Scientist: The target is a lysozyme inhibitor LprI-like N-terminal domain-containing protein from Ralstonia solanacearum.

Target sequence: MKICASYHWEKEDIRLNRLYARSMEKAKEMGFETLLVQAQRAWLTYRDAVCLYEGQIGTGGGAYEGLYMLSCMETLTKERADHLAADLRE

Starting nanobody: QVQLQESGGGLVQAGGSLRLSCAASGTISDIIYSGWYRQAPGKEREFVATIFSLGLTFYADSVKGRFTISRDNAKNTVYLQMNSLKPEDTAVYYCAVYELGEGYDEYWGQGTQVTVSS

In silico complex, binder last:
């Protein structure tokens, strides 16, 4: 039973926010904060565009578009958070 | 800094409509998303609706088909059109804006009361 798919995305978004802030601390120490901001901005645009596209393709523009978009948002947000977490382990 | 001002709340009969506004002022650059949340007395704050920069929108199941989030970028204002209101929609409604900076910068309004009487 699906009650709140956006709720699962929000958990990943909160996790991503924490990891981005920690990544920013490291980037500032190294002098590369602008590169990280640029990368995150590009990723945000990519995520939103892909999930709009996948919402259309998954339904042909039909009634379940929002469910596919939310699932896509959760998946891509988790993947980005995982990527930043891996970068920080060094 | 970003400051948020909600307006449009009030008392309304069940079945009625209200339109909430959230005007943002200050320096605004890279908005990630904007949203509406609500908190009824004695309950946790809950998600209502979100709008992302490319126009993706998401709604809580309890408001789908009745509420519509929209944005006017020229006015830096986010709206929540609330139709077919029910007593269970009674809450303080908060807007929030998330901006990309050195972290995800989170800004909240002070809230506006919506009361739906039967």
């Amino acid at each position: 039973m699906k009650i709140c798919a956006s709720y699962h995305w929000e958990k990943e978004d909160i996790r991503l926010n924490r990891l981005y802030a920690r990544s920013m601390e490291k980037a500032k120490e190294m002098g590369f904060e602008t590169l990280l901001v640029q990368a995150q901005r590009a990723w945000l645009t990519y995520r939103d565009a892909v999930c709009l596209y996948e919402g259309q393709i998954g339904t042909g523009g039909g009634a379940y578009e929002g469910l596919y978009m939310l699932s896509c948002m959760e998946t891509l947000t988790k993947e980005r958070a995982d990527h930043l977490a891996a970068d920080l382990r060094e | 800094q970003v400051q948020l001002q909600e307006s449009g709340g009030g008392l309304v009969q069940a079945g009625g409509s209200l339109r909430l506004s959230c005007a943002a002022s200050g320096t605004i650059s890279d908005i990630i998303y904007s949203g509406w949340y609500r908190q009824a007395p004695g309950k946790e704050r809950e998600f209502v609706a979100t709008i992302f920069s490319l126009g993706l929108t998401f709604y809580a199941d309890s408001v789908k088909g009745r509420f519509t989030i929209s944005r006017d970028n020229a006015k830096n204002t986010v709206y929540l059109q609330m139709n077919s209101l029910k007593p269970e929609d009674t809450a303080v409604y908060y807007c929030a804006v998330y901006e990309l900076g050195e972290g995800y910068d989170e800004y909240w309004g002070q809230g506006t009361q919506v009361t739906v009487s039967s």

All structures and outcomes here are computed predictions, and none has been checked by experiment.

The first candidate carries S29T and L54V, numbering sequentially along the chain. In the binder, Ser29 of CDR1 has no lasting target contact, while Leu54 of CDR2 rests on the target's Asp48 and Ala49. What happens?

Colleague: The pair is a predicted gain and becomes the reference, the best design so far. Thr29 stays uninvolved, but Val54 adds the target's Leu52. Backbone hydrogen bonds also appear from binder Ser53 to target Asp48 and from binder Tyr104 to target Asn17. The shorter valine may let CDR2 settle closer, though the mutations are not tested separately.

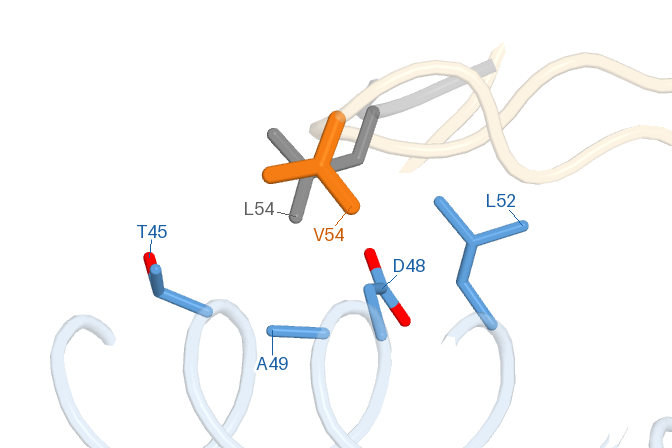
L54V beside target Asp48, Ala49 and Leu52, with the old side chain gray, the new one orange and target residues blue. In every panel, a dashed line is a polar contact in that particular model; the discussion ignores those that don't recur across predictions.

Scientist: What about V54H, replacing that valine against the target's Asp48, Ala49 and Leu52?

Colleague: It is less likely to bind, by the model. His54 gives up those partners and touches the target's Thr45 instead. A larger, polar ring probably fits this patch less well than a compact aliphatic group.

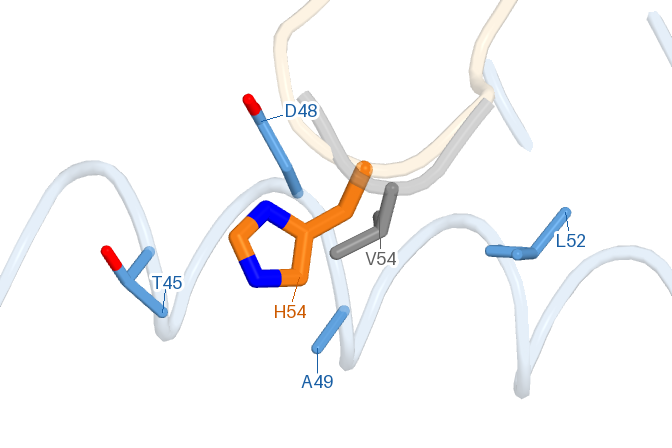
V54H with target Thr45, Asp48, Ala49 and Leu52.

Scientist: Next come I32V, Y33F and F52E. In CDR1, Ile32 touches the target's Leu44 and Tyr33 its Trp9. In CDR2, Phe52 lies against target Trp9, Asp48 and Met73.

Colleague: That is a large predicted loss, and the model cannot place the binder reliably. Glu52 is a plausible culprit, bringing negative charge toward the target's Asp48 and its nonpolar neighbors, but the CDR1 mutations could contribute.

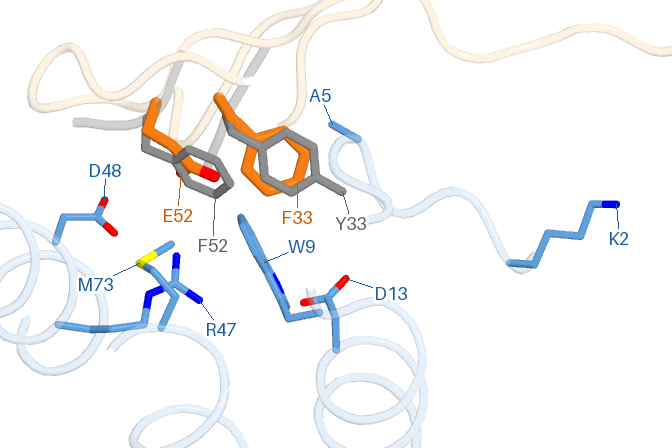
F52E and Y33F near target Trp9, Asp13, Asp48 and Met73.

Scientist: And V54P with L56W? Val54 meets the target's Asp48, Ala49 and Leu52, and Leu56, also in CDR2, meets its Asp48, Leu52, Met69 and Met73.

Colleague: Together they are predicted to destabilize the complex severely. Pro54 keeps only Asp48. Trp56 retains the nonpolar partners and hydrogen-bonds to the Asp48 backbone, yet binder Ser53 loses its hydrogen bonds to that aspartate, and binder Phe58 leaves target Met73. Proline's rigidity, tryptophan's bulk or both may distort the loop.

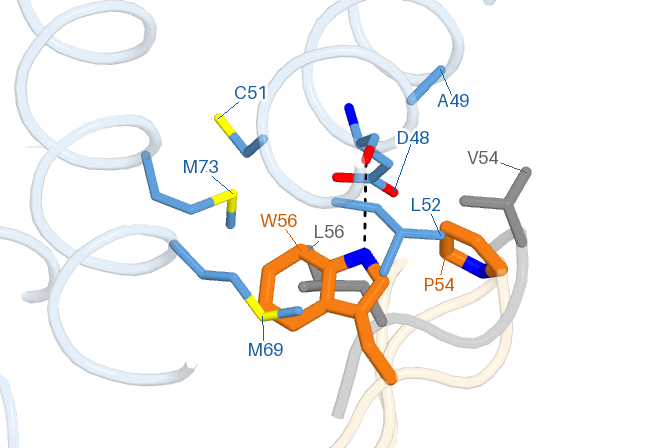
L56W and V54P near target Asp48, Leu52, Met69 and Met73.

Scientist: Consider F52R and E106M. Phe52 sits among the target's Trp9, Asp48 and Met73, while Glu106 in CDR3 only grazes its Met1.

Colleague: This candidate is far less likely to bind, by the model, and has no dependable predicted arrangement. Arginine could in principle pair with Asp48, but it may be a poor substitute for a nonpolar ring between tryptophan and methionine. The share of E106M is unknown.

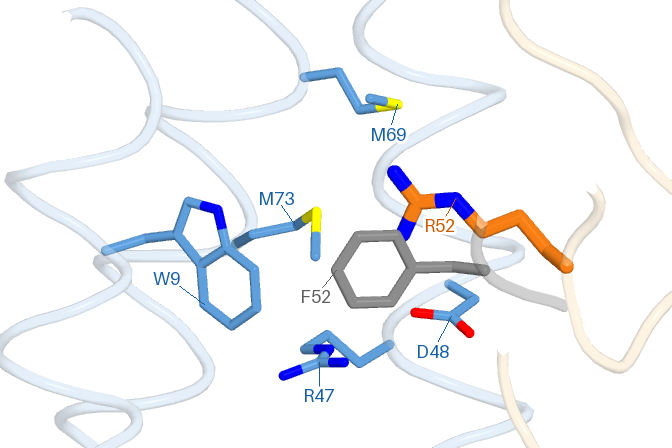
F52R with target Trp9, Arg47, Asp48 and Met73.

Scientist: How about D30E, F52K and V54I? Asp30 in CDR1 forms a salt bridge with the target's Arg41. Phe52 contacts target Trp9, Asp48 and Met73, and Val54 target Asp48, Ala49 and Leu52.

Colleague: The combination is expected to reduce affinity sharply, and the binder's position is again uncertain. D30E and V54I are conservative, so I suspect the charge at 52, although it is not isolated.

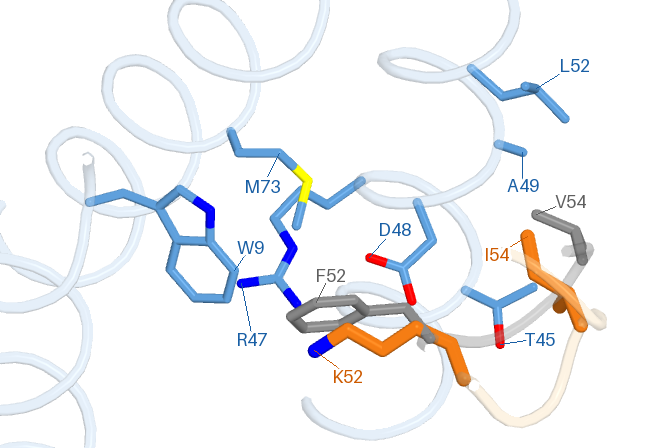
F52K and V54I near target Trp9, Arg47, Asp48 and Leu52.

Scientist: Now L100Y alone. Leu100 in CDR3 nestles among the target's Tyr20, Gln40, Arg41 and Leu44.

Colleague: It is predicted to be strongly deleterious. No trustworthy complex emerges, so there are no new contacts to read. The long, rigid tyrosine may fit badly in a space that suits leucine.

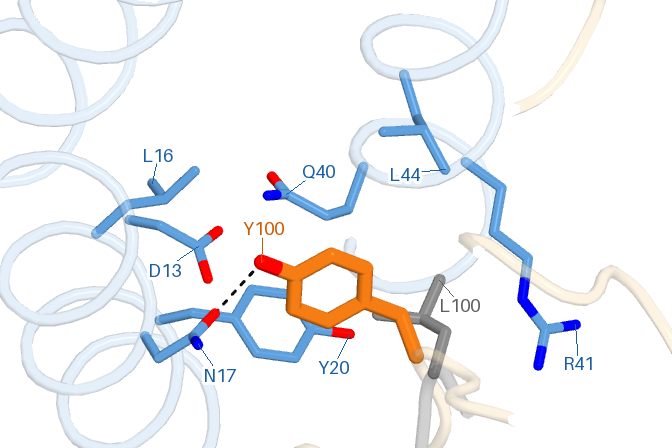
L100Y among target Tyr20, Gln40, Arg41 and Leu44.

Scientist: What does T57L do? Thr57 in CDR2 just brushes the target's Met69.

Colleague: It is predicted to be neutral, so the reference stands. Leu57 brushes Met69 just as lightly. Extra nonpolar surface presumably offers little when so little of it meets the target.

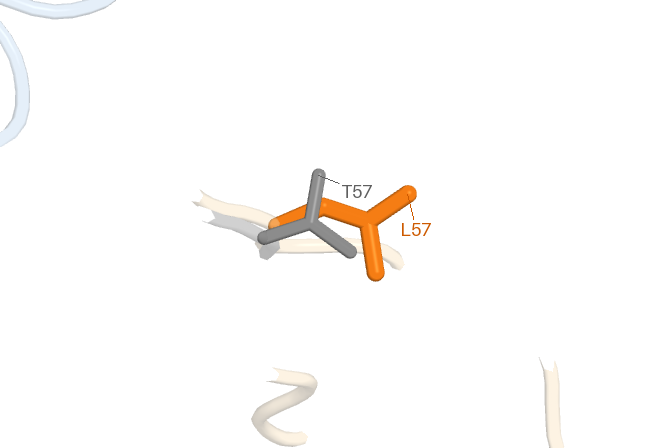
T57L, with no target residue close enough to be drawn.

Scientist: Then D30F, at the CDR1 aspartate that leans on the target's Arg41 and forms a salt bridge with it.

Colleague: This is expected to enhance affinity, and it is carried forward. Phe30 lies against both Arg41 and target Leu44. Binder Leu100 gains a backbone hydrogen bond to Arg41 and binder Leu56 reaches target Cys51, though binder Tyr104 loses its backbone bond to target Asn17. Covering the arginine and the neighboring leucine with a ring seems worth more than the charge pair, which competes with water.

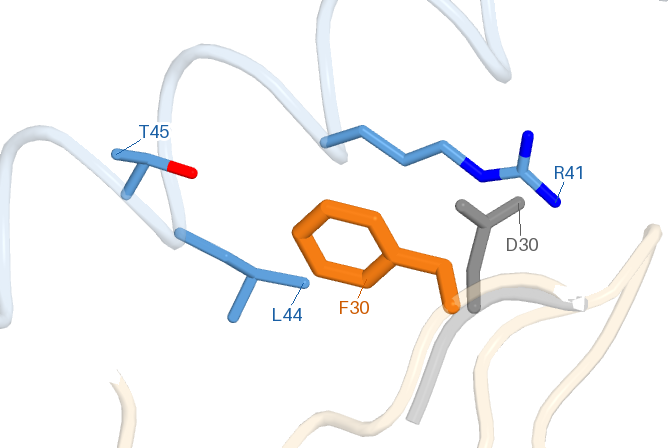
D30F beside target Arg41, Leu44 and Thr45.

Scientist: What of G55P and L56M in CDR2? Gly55 has no persistent contact, and Leu56 touches the target's Asp48, Cys51, Leu52, Met69 and Met73.

Colleague: The model predicts essentially no change, and neither is kept. Pro55 skims Leu52, while Met56 lets go of it but holds the other partners. Flexible, nonpolar methionine appears to be a fair stand-in for leucine here.

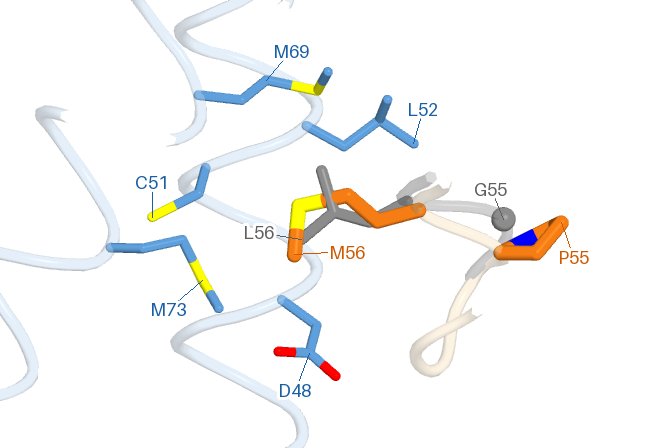
L56M and G55P near target Cys51, Leu52, Met69 and Met73.

Scientist: The next candidate has Y33S, Y104F and E106D. Tyr33 in CDR1 now only grazes the target's Trp9. In CDR3, Tyr104 rests on target Asn17, and Glu106 lightly touches target Met1.

Colleague: The set is predicted to stabilize the complex and becomes the reference. Phe104 spreads across the target's Leu16, Asn17, Tyr20 and Gln40, while Ser33 and Asp106 sit at the fringe of Met1. Binder Tyr98 now touches and hydrogen-bonds to target Asp13. Shrinking residue 33 may make room for that, but this candidate cannot apportion the credit.

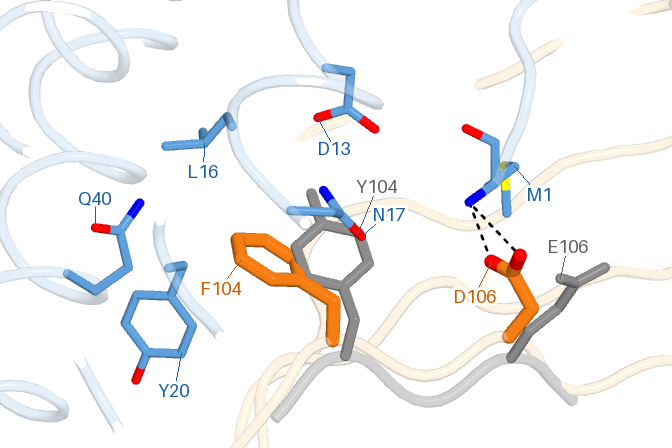
Y104F and E106D with target Met1, Leu16, Asn17, Tyr20 and Gln40.

Scientist: F58Y adds a hydroxyl to the CDR2 ring that contacts the target's Met69, Leu70 and Met73. How does it fare?

Colleague: It is a predicted loss. Tyr58 keeps only Leu70. The binder's framework residues Tyr37 and Phe47 lose contact with target Met1 and Cys4, respectively, and its Ser53 loses the backbone bond to target Asp48. The hydroxyl probably suits this greasy patch poorly and nudges the binder out of place.

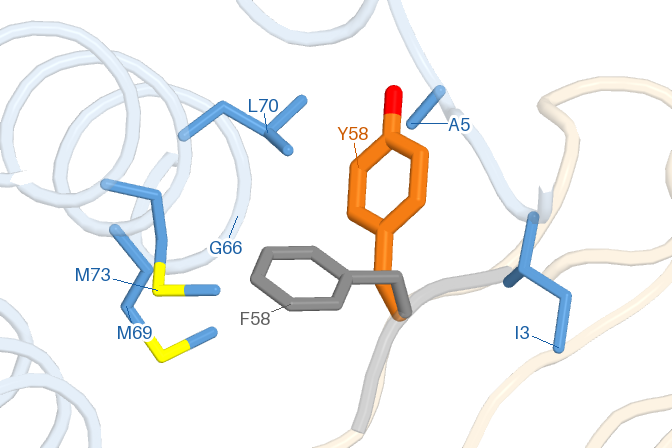
F58Y near target Met69, Leu70 and Met73.

Scientist: And I32L with S33L in CDR1? Ile32 touches the target's Leu44, and Ser33 hardly reaches its Met1.

Colleague: The pair is predicted to be highly deleterious. Leu32 keeps Leu44, and Leu33 gains the target's Ile3 and Trp9. However, target Asp48 loses both its contact with binder Phe52 and its hydrogen bonds with binder Ser53. The reshaped CDR1 may crowd CDR2 off that aspartate, so new contacts can cost more than they bring.

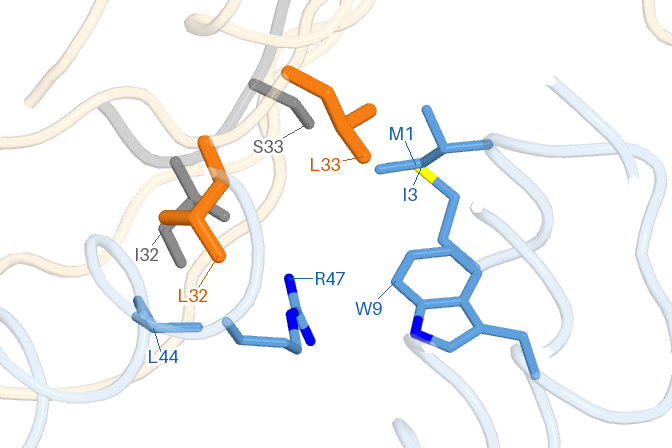
I32L and S33L near target Ile3, Trp9 and Leu44.

Scientist: Take Y98H. Tyr98 in CDR3 lies against the target's Met1 and Asp13, and hydrogen-bonds to its Asp13 and Asn17.

Colleague: Affinity is expected to fall. His98 makes only a glancing contact with Asn17, and framework Tyr37 and Phe47 lose contacts with the target's N-terminal loop. Histidine is probably too short to reach where the tyrosine hydroxyl does.

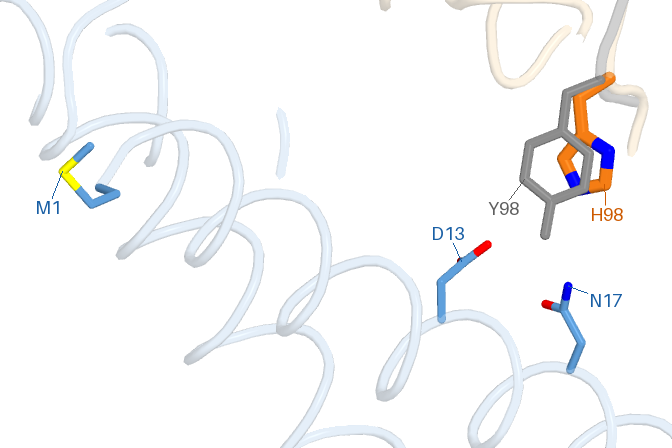
Y98H with target Met1, Asp13 and Asn17.

Scientist: What about L100Y on the current reference? Leu100 still contacts the target's Tyr20, Gln40, Arg41 and Leu44, with a backbone hydrogen bond to Arg41.

Colleague: It is predicted to destabilize the complex, though less drastically than before. Tyr100 hydrogen-bonds to Tyr20 and reaches target Val37, but gives up Leu44 and the backbone bond. Binder Gly101 and Glu102 lose their backbone bonds to target Arg41 and Tyr20, respectively. The bigger ring seems to displace this stretch of CDR3.

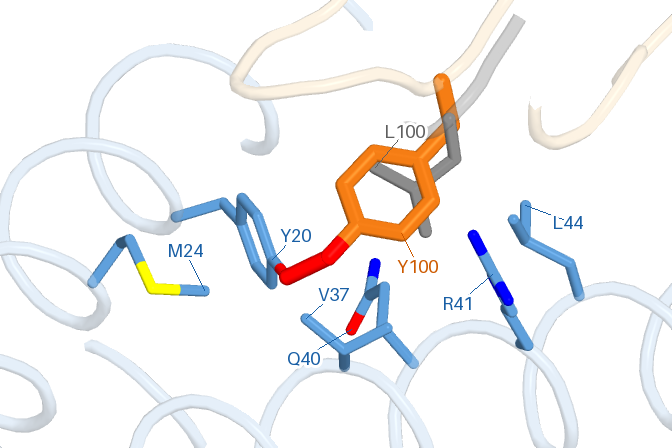
L100Y among target Tyr20, Val37, Gln40, Arg41 and Leu44.

Scientist: Next are F30S, F52K and D106I. Phe30 covers the target's Arg41 and Leu44, Phe52 meets its Ile3, Trp9, Asp48 and Met73, and Asp106 brushes its Met1.

Colleague: The predicted loss is large, and the binder shifts on the target. Ser30 keeps only Arg41, and Ile106 has no lasting partner. Lys52 keeps only Asp48 and sits near the like charge of target Arg47, while the framework trades its contacts with the N-terminal loop for different ones. Losing either ring could matter, and this fits the pattern of every candidate with a charge at 52.

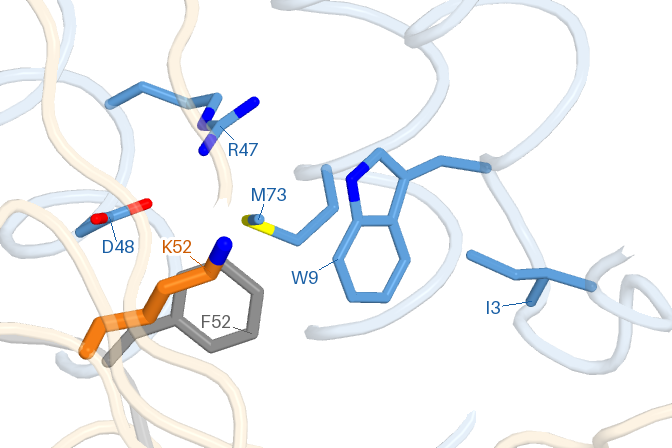
F52K with target Ile3, Trp9, Arg47, Asp48 and Met73.

Scientist: F104Y restores the original residue where Phe104 touches the target's Leu16, Asn17, Tyr20 and Gln40. What follows?

Colleague: The mutation is predicted to be neutral, and the reference keeps phenylalanine. Tyr104 holds Asn17 and Tyr20, drops Leu16 and hydrogen-bonds to Gln40, apparently an even trade. That suggests the earlier three-mutation gain owes more to Y33S, E106D or both than to Y104F.

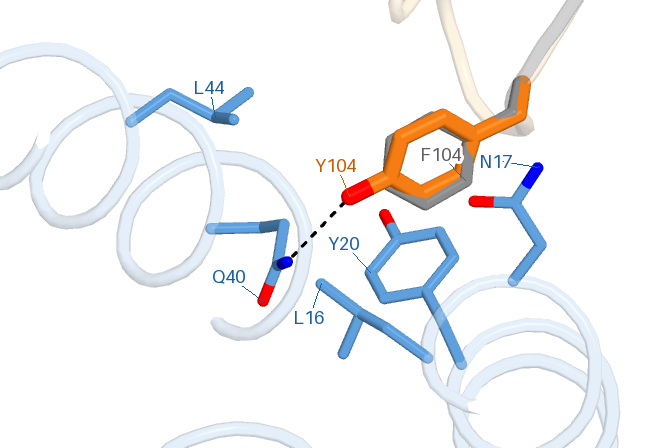
F104Y beside target Leu16, Asn17, Tyr20 and Gln40.

Scientist: And E102W together with F104Y? Phe104 has those same partners. Glu102 in CDR3 touches the target's Met24, forms a salt bridge with its Lys28 and makes a backbone hydrogen bond to its Tyr20.

Colleague: This candidate is about as likely to bind as the reference, by the model, and is not adopted. Trp102 keeps the backbone bond but turns to the target's Glu33 and Val37, while Tyr104 behaves as before. The salt bridge looks replaceable, perhaps because the new packing compensates.

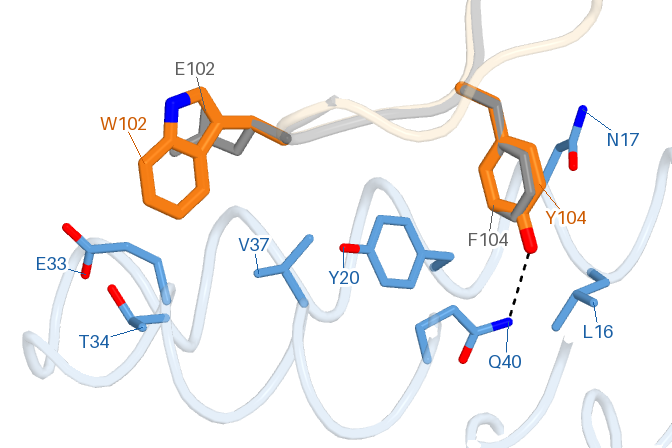
E102W and F104Y near target Tyr20, Glu33, Val37 and Gln40.

Scientist: What about F58L, where the CDR2 phenylalanine lies across the target's Met69, Leu70 and Met73?

Colleague: The binder becomes less likely to bind, by the model, so the reference stays. Leu58 touches only Leu70. Being nonpolar appears insufficient, since leucine lacks the broad ring face that reaches both methionines.

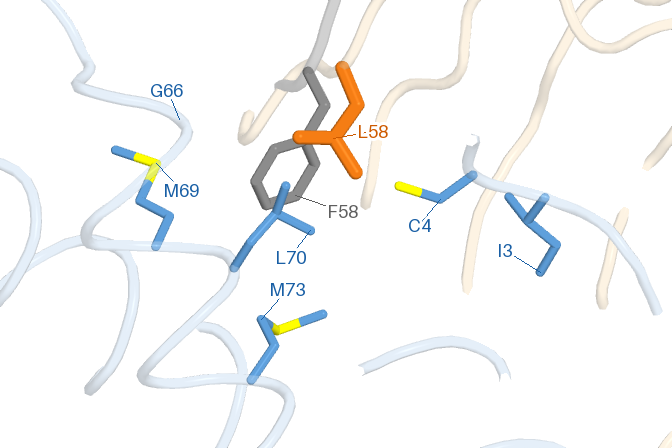
F58L near target Met69, Leu70 and Met73.

Scientist: Which design is best overall?

Colleague: The one carrying S29T, D30F, Y33S, L54V, Y104F and E106D. By the model, it is far more likely to bind than the starting nanobody, and its interface is predicted with confidence.

Final sequence: QVQLQESGGGLVQAGGSLRLSCAASGTITFIISSGWYRQAPGKEREFVATIFSVGLTFYADSVKGRFTISRDNAKNTVYLQMNSLKPEDTAVYYCAVYELGEGFDDYWGQGTQVTVSS

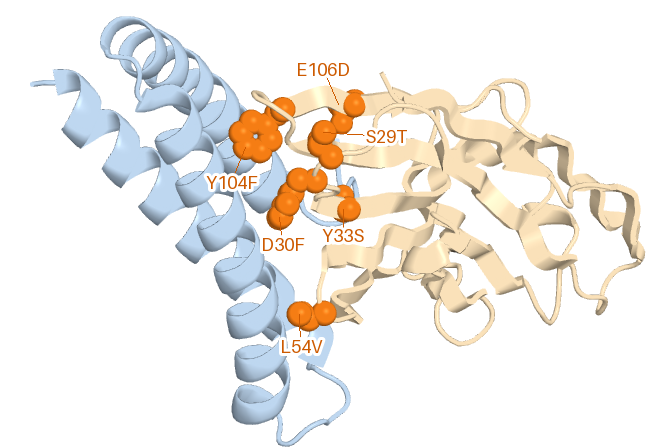
The final complex, with the target pale blue, the binder pale orange and the side chains that differ from the start as orange spheres.

Scientist: So what does this target want from a binder?

Colleague: The predictions favor well-fitted nonpolar side chains supported by hydrogen bonds. In CDR2, they favor phenylalanine at 52 against target Trp9 and Met73, and at 58 across target Met69, Leu70 and Met73. A compact valine suits 54, leucine or methionine suits 56, and Ser53 bonds to target Asp48.

In CDR1, they favor phenylalanine over aspartate at 30, covering target Arg41 and Leu44 alongside binder Ile32, and possibly a small residue at 33. In CDR3, they favor tyrosine at 98 to reach target Asp13 and Asn17, leucine at 100 between target Tyr20 and Leu44, and phenylalanine or tyrosine at 104. Framework Tyr37 and Phe47 hold the target's N-terminal loop, while binder positions 57 and 102 look more tolerant.

The predictions disfavor histidine at 54 or 98, tyrosine at 58 or 100, and leucine at 58. Judging from combined mutations only, they also argue against charge at 52 and against reshaping CDR1 or CDR2 in ways that pull Ser53 away from the target's Asp48.